Shaping a minibinder for an ACT domain protein

A histidine set between two prolines marks one loop of the binding site on this target, an ACT domain-containing protein from Acidobacteriota. Much of the remaining site consists of strands bearing small or hydrophobic side chains.

Target sequence: MRDVSIELKPHPGELARVTSILAQHHVTLRAGTALVVGGRIVARFVPSNIEAARRALDSASVRFEEGEIVPVLLESRAGEMAMLSTRLAEGGVNVRAIYLTGTAGPLLELAVVPDNVQKARRVLEHAAV

Starting minibinder, 63 residues: MKYPKTAQEQFAFSKRALDVHENGTPEERRAMMQEAFDVFDEVVEDLDENGEIGPVQGFLFFN

Structure prediction before any mutation:
């Protein structure tokens, strides 16, 4: 699973504008988020078709980066995000972002954007006691 | 409307957006997307008025 990340100008309407570019090029999105870190604004989108997203952003001259993301299933209880973050930190996984991408029955699906995808998968899949 | 600032508020916003995405009418989904855009614009305005704010993570659904 991959996302695209786009640094947004700090102007009103920029999120809507970039979202419209993707819609005009018929890019279907599963989910997205916007993060503010140190006065910089970064939008992340999970497209249904990563190649279509690349073509759309390239054709609109929008600068972007791609990342591999690790999907995680959580219960929809308070504190589940904090527990996930703690587990990743204890496993030595540095996380750039975590955001909702959908559901799987009663469970929430989240995207984890790690610095090290292989380590993140190991921590989340093999966290045996 | 003030934007969600705490991790708890951001998570609650995202869960509501997810519920509207899955269970809402087309009109409700469109209204929720507009609310998400309005939240972003409020964050941008706060950055302009107050300078740099601390890390804010948002969970938004887009159609």
């Amino acid at each position: 699973m991959r996302d695209v990340s786009i640094e947004l100008k700090p102007h009103p309407g920029e999120l809507a504008r970039v979202t419209s570019i993707l819609a005009q090029h018929h890019v279907t999105l599963r989910a997205g988020t916007a993060l503010v870190v140190g006065g910089r604004i970064v939008a992340r989108f999970v497209p249904s078709n990563i190649e279509a997203a690349r073509r759309a952003l390239d054709s609109a001259s929008v600068r972007f980066e791609e990342g591999e993301i690790v999907p995680v299933l959580l219960e929809s209880r308070a504190g589940e995000m904090a527990m996930l973050s703690t587990r990743l930190a204890e496993g030595g996984v540095n996380v750039r972002a975590i955001y909702l991408t959908g559901t799987a029955g009663p469970l929430l699906e989240l995207a984890v954007v790690p610095d090290n995808v292989q380590k993140a998968r190991r921590v989340l899949e093999h966290a045996a006691v | 409307m003030k934007y969600p600032k705490t991790a708890q508020e951001q998570f609650a916003f995202s869960k509501r957006a997810l519920d509207v995405h899955e269970n809402g009418t087309p009109e409700e989904r469109r209204a929720m997307m507009q609310e998400a855009f309005d939240v972003f614009d409020e964050v941008v305005e706060d950055l302009d008025e107050n300078g740099e704010i601390g890390p804010v993570q948002g969970f938004l659904f887009f159609n």

The binder meets the target mainly through two helices and a strand. Every structure and effect described here comes from computational prediction, with nothing measured. All mutations are in the binder, and each design is compared with the parent sequence, meaning the best one so far.

What does F to Q at position 62 do? This loop phenylalanine rests against target L29, G32 and F45.

Result: The prediction hardly moves, and F62 stays. Glutamine contacts target R30 and hydrogen bonds to its backbone, perhaps offsetting the missing ring and a lost backbone bond between binder L60 and target G32.

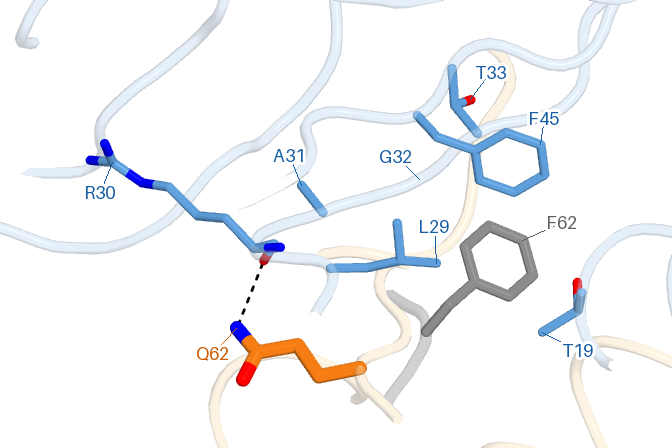
F to Q at position 62, with the old side chain gray, the new one orange, and target residues including L29, R30 and F45 blue. These views use one predicted model apiece and draw its polar contacts as dashes; the description keeps to bonds found in a majority of the models.

How does D to Y at position 41 fare? In the second helix, D41 touches target P12 and hydrogen bonds to the backbone of target G13.

Result: It brings a predicted loss. The design cannot be placed reliably on the target, possibly because a bulky tyrosine cannot reproduce the short aspartate's bond.

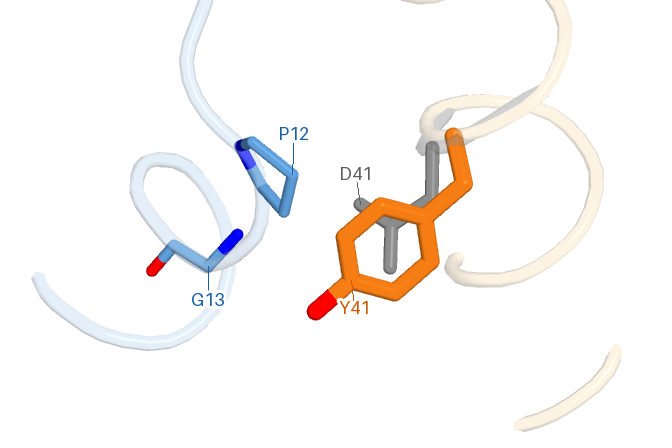
D to Y at position 41, beside target P12 and G13.

What follows from F to L at position 59, a strand residue lying against target I98 and Y99?

Result: The design is predicted to be level with the parent sequence, which is kept. Its placement is uncertain, so contacts cannot explain the tie.

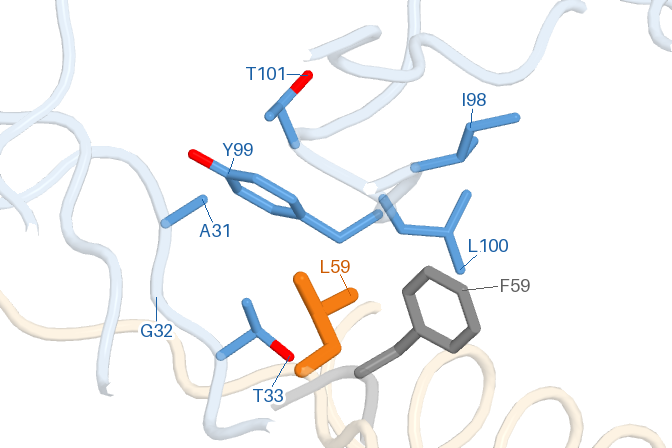
F to L at position 59, near target I98, Y99 and L100.

What about Q to V at position 57, where the strand meets target L35?

Result: No real change is predicted, and Q57 remains. Valine only grazes target A34 and L35, suggesting that it adds little packing.

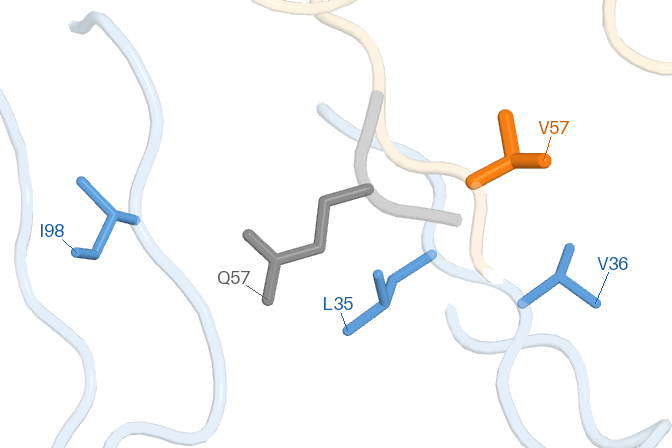
Q to V at position 57, with target L35, V36 and I98.

What happens with G to I at position 58? The backbone of this strand glycine hydrogen bonds to target T33 and A34.

Result: A large predicted gain makes this the parent sequence. The same bonds persist, while binder F40 leaves target L8 and reaches A34, L35 and V36. Isoleucine favors an extended backbone far more than flexible glycine does, so it probably steadies the strand that pairs with the target.

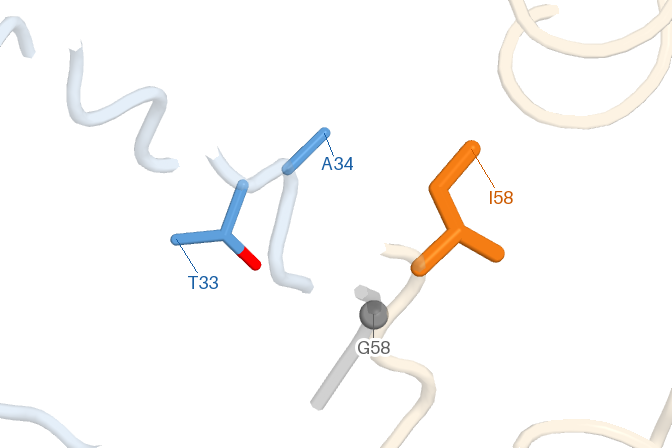
G to I at position 58, alongside target T33 and A34.

How does the interface respond to V to T at position 44? This valine in the second helix sits against target P10, H11 and I41.

Result: The predicted loss is large. Threonine still touches target P10 and H11, with P12 replacing I41. Because the two side chains are similar in shape, the likely cost is a polar hydroxyl in a mostly nonpolar contact.

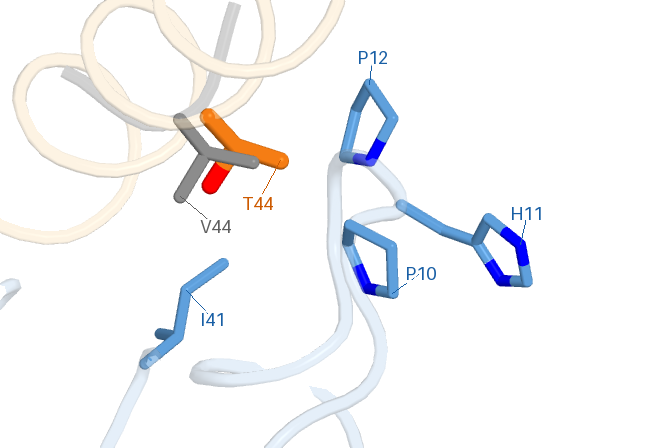
V to T at position 44, facing target P10, H11, P12 and I41.

What comes of pairing F to I at position 11 with Q to V at position 57? F11, in the first helix, contacts target M81 and L108. Q57 touches target L35 and now also hydrogen bonds to T33 and the I98 backbone.

Result: Together they give a predicted loss. I11 makes no lasting contact, and V57 retains only target L35. Either mutation could be responsible, since the earlier tie at position 57 came before glutamine had these bonds.

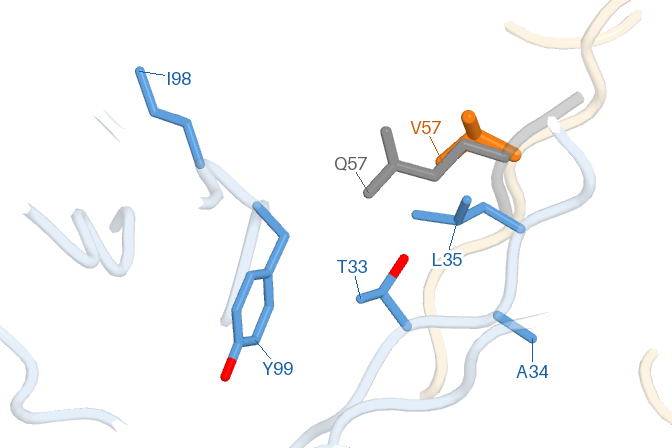
Q to V at position 57, among target T33, L35 and I98.

What is the effect of L to T at position 18, where the first helix leans on target G102 and T103?

Result: A loss is predicted. Threonine contacts target L100 and T103, but being smaller and more polar, it probably covers this surface less well.

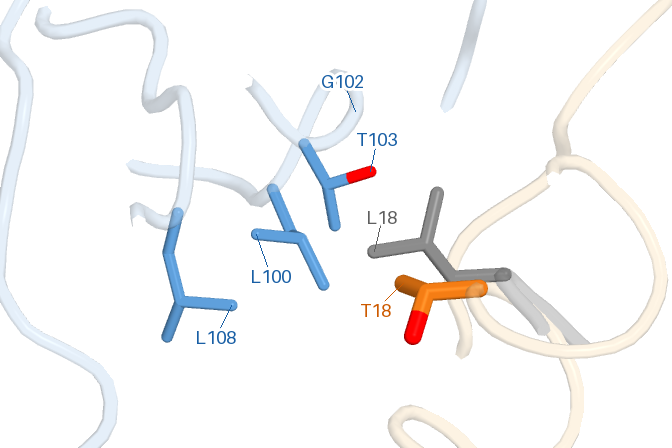
L to T at position 18, near target L100, G102 and T103.

What if F to D at position 40 accompanies F to V at position 61? From the second helix, F40 contacts target L15, A34, L35, V36 and I41. From the strand, F61 meets target L100 and T101.

Result: The pair causes a large predicted loss, and no dependable bound arrangement emerges. A charge in a hydrophobic patch and a smaller strand side chain are both plausible costs, which this design cannot separate.

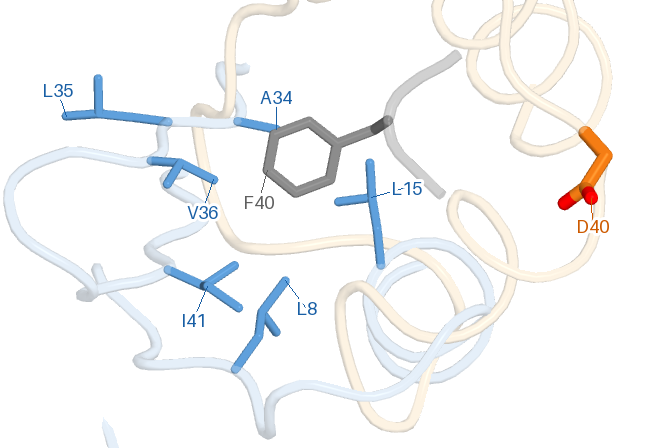
F to D at position 40, overlaid on the earlier design's pose, with target L15, A34, L35, V36 and I41.

How do V to L at position 44 and L to E at position 60 fare together? V44 touches target P10, H11 and I41. L60, in the strand, contacts target L15, G32 and T33 and pairs with the G32 backbone.

Result: This is a large predicted loss, with the binder's position left uncertain. Leucine may crowd the target's proline-rich loop, glutamate may bury a charge, or both.

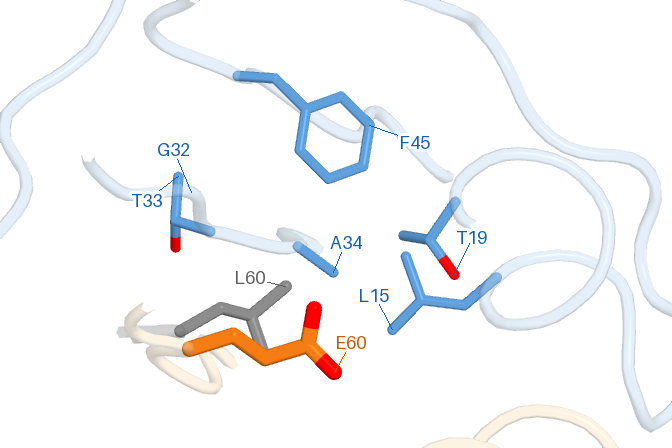
L to E at position 60, near target L15, G32, T33 and F45.

What does E to D at position 22 change? This glutamate in the first helix touches target T103 and hydrogen bonds to it.

Result: The prediction is essentially unchanged, so E22 stays. Aspartate gives up the packing but keeps the hydrogen bond, which may be enough here.

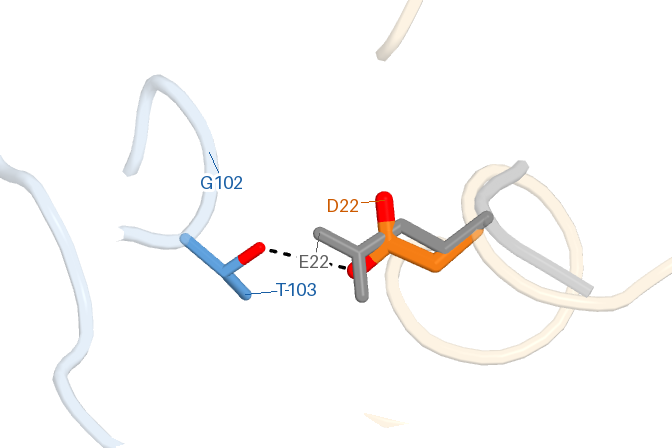
E to D at position 22, beside target G102 and T103.

What about V to F at position 56, where the strand's backbone pairs with that of target V36?

Result: There is a predicted gain, and F56 joins the parent sequence. The backbone bond remains, binder V43 loses touch with target V36, and the ring finds no new target partner. The contacts do not explain the gain.

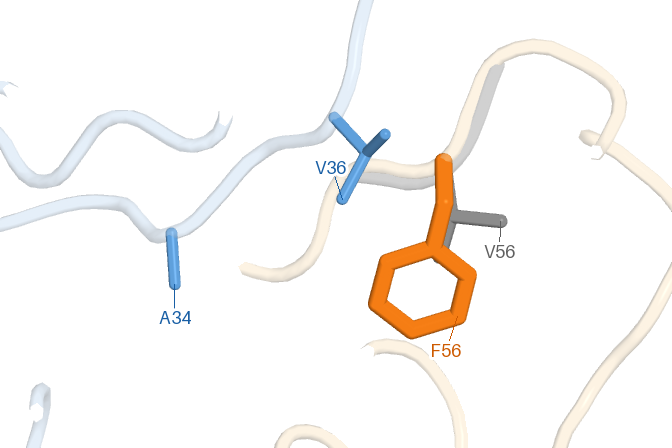
V to F at position 56, with target A34 and V36.

How does L to F at position 60 turn out? The leucine lies against target L15, G32 and T33.

Result: The design shows a predicted loss. Phenylalanine keeps those contacts and the backbone bond to target G32, and adds A34 and F45. Touching more need not mean fitting better, and the ring may be too bulky for this space.

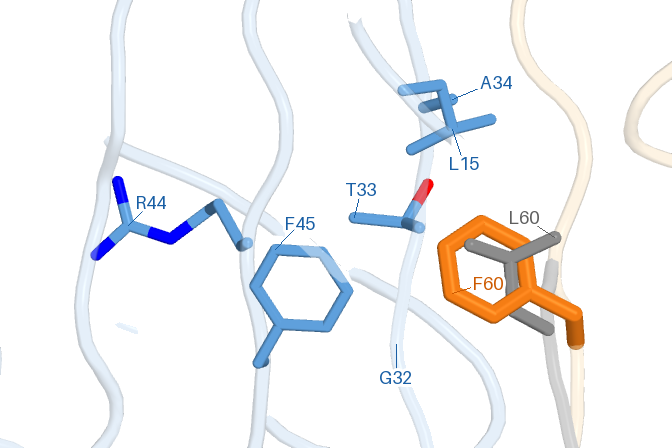
L to F at position 60, among target L15, G32, A34 and F45.

What happens with F to D at position 61, whose ring covers target L100 and T101?

Result: A large loss is predicted. Aspartate holds no stable contact with the target, and neighboring binder residues F59 and F62 lose target Y99 and R30, respectively. A small charged group probably cannot replace the ring's broad nonpolar face.

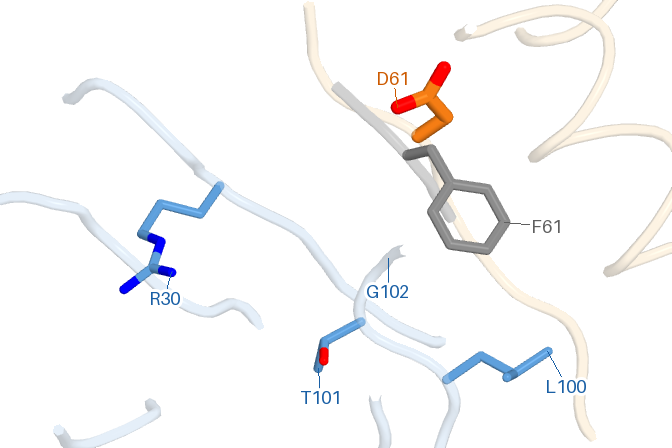
F to D at position 61, near target R30, L100 and T101.

What do K to L at position 15 and D to I at position 48 do together? K15, in the first helix, hydrogen bonds to target S76, while D48, in the second, has no consistent target partner.

Result: They yield a predicted gain, and both enter the parent sequence. Binder L15 gives up the hydrogen bond and just brushes target L100, while I48 settles against target P10. Added hydrophobic contact is a plausible reason, though neither mutation can be credited alone.

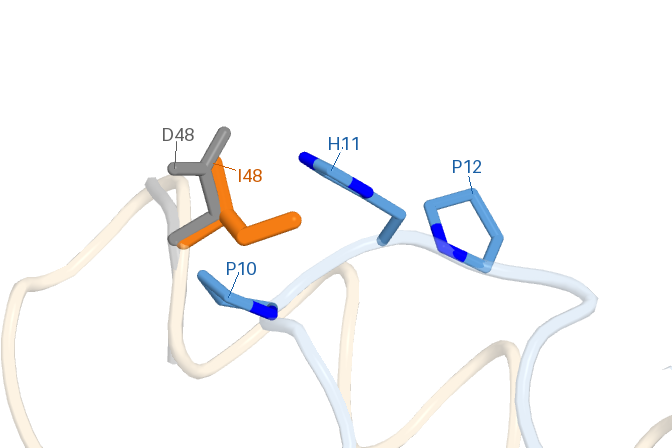
D to I at position 48, beside target P10, H11 and P12.

What follows from F to Y at position 61, again at the contact with target L100 and T101?

Result: The two are predicted to be about equal, and F61 is retained. Tyrosine preserves those contacts, adds target A31 and hydrogen bonds to the L100 backbone, but binder F62 loses its hold on target R30. These shifts may cancel.

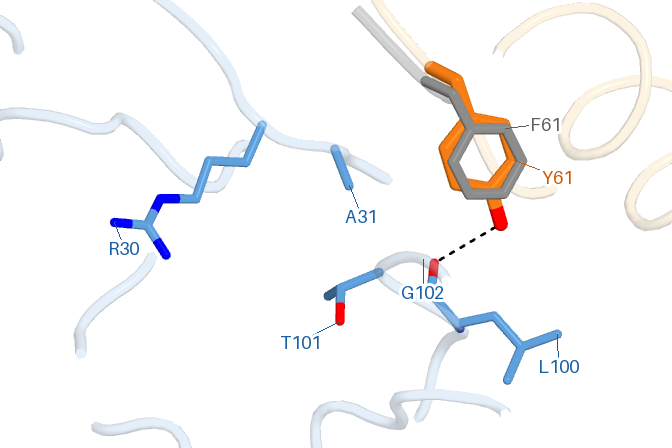
F to Y at position 61, with target A31, L100 and T101.

How does L to I at position 15 compare? This binder leucine only skims target L100.

Result: Neither gain nor loss is predicted, so leucine stays. Isoleucine rests against target L108 instead, suggesting that either hydrophobic shape can be accommodated.

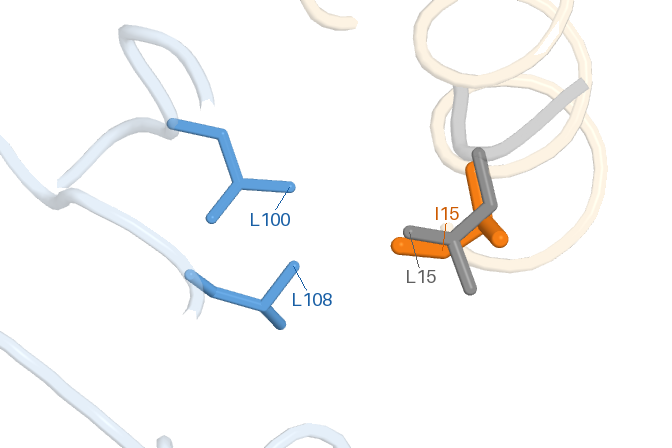
L to I at position 15, near target L100 and L108.

What does F to I at position 56 do, at the backbone pairing with target V36?

Result: It produces a predicted loss, although the pairing survives and binder V43 and L47 gain contact with target V36. Both valine and isoleucine trail phenylalanine here, for reasons the contacts do not reveal.

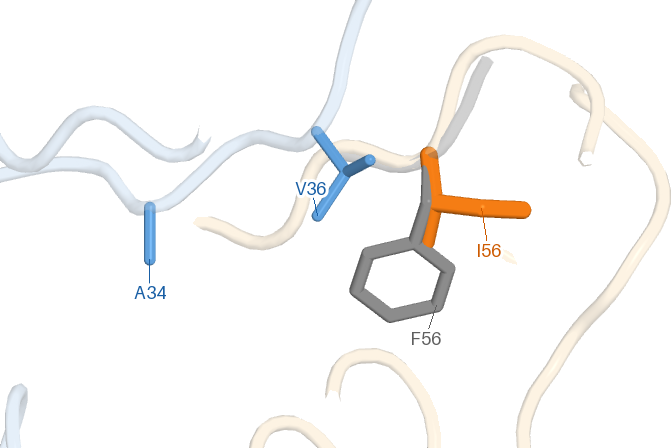
F to I at position 56, alongside target A34 and V36.

The best design overall carries G to I at position 58, V to F at position 56, K to L at position 15 and D to I at position 48. It shows a large predicted gain over the start, and its interface is modelled with confidence.

Final sequence: MKYPKTAQEQFAFSLRALDVHENGTPEERRAMMQEAFDVFDEVVEDLIENGEIGPFQIFLFFN

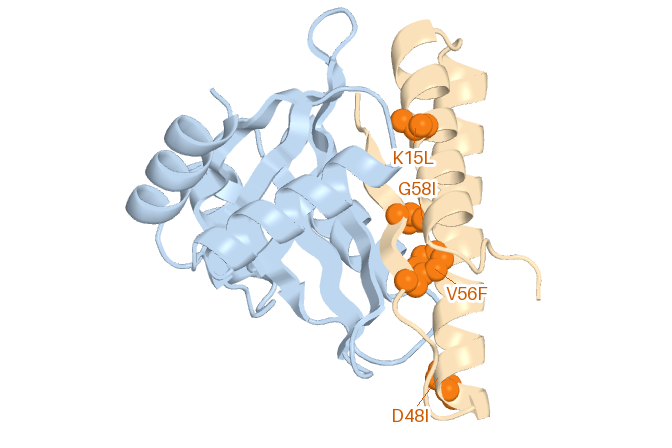
The final complex, with the target pale blue, the binder pale orange and side chains that differ from the start as orange spheres.

For this target, the predictions favor a binder strand that pairs with the backbone of target G32, A34 and V36. Along that strand, they prefer isoleucine to glycine at 58, phenylalanine at 56, leucine at 60, and an aromatic ring at 61 against target L100 and T101.

On the binder's second helix, they favor a compact nonpolar valine at 44 against the target's proline-rich loop, and aspartate at 41 bonded to the backbone of target G13. On the first, leucine suits position 18 and either acidic residue serves at 22. Binder F11, L15, F40, I48 and Q57 also belong to the favored design, though their support comes only from paired mutations.

The predictions argue against polar or charged replacements at the hydrophobic contacts made by binder positions 18, 44 and 61, and against bulky rings at 41 and 60.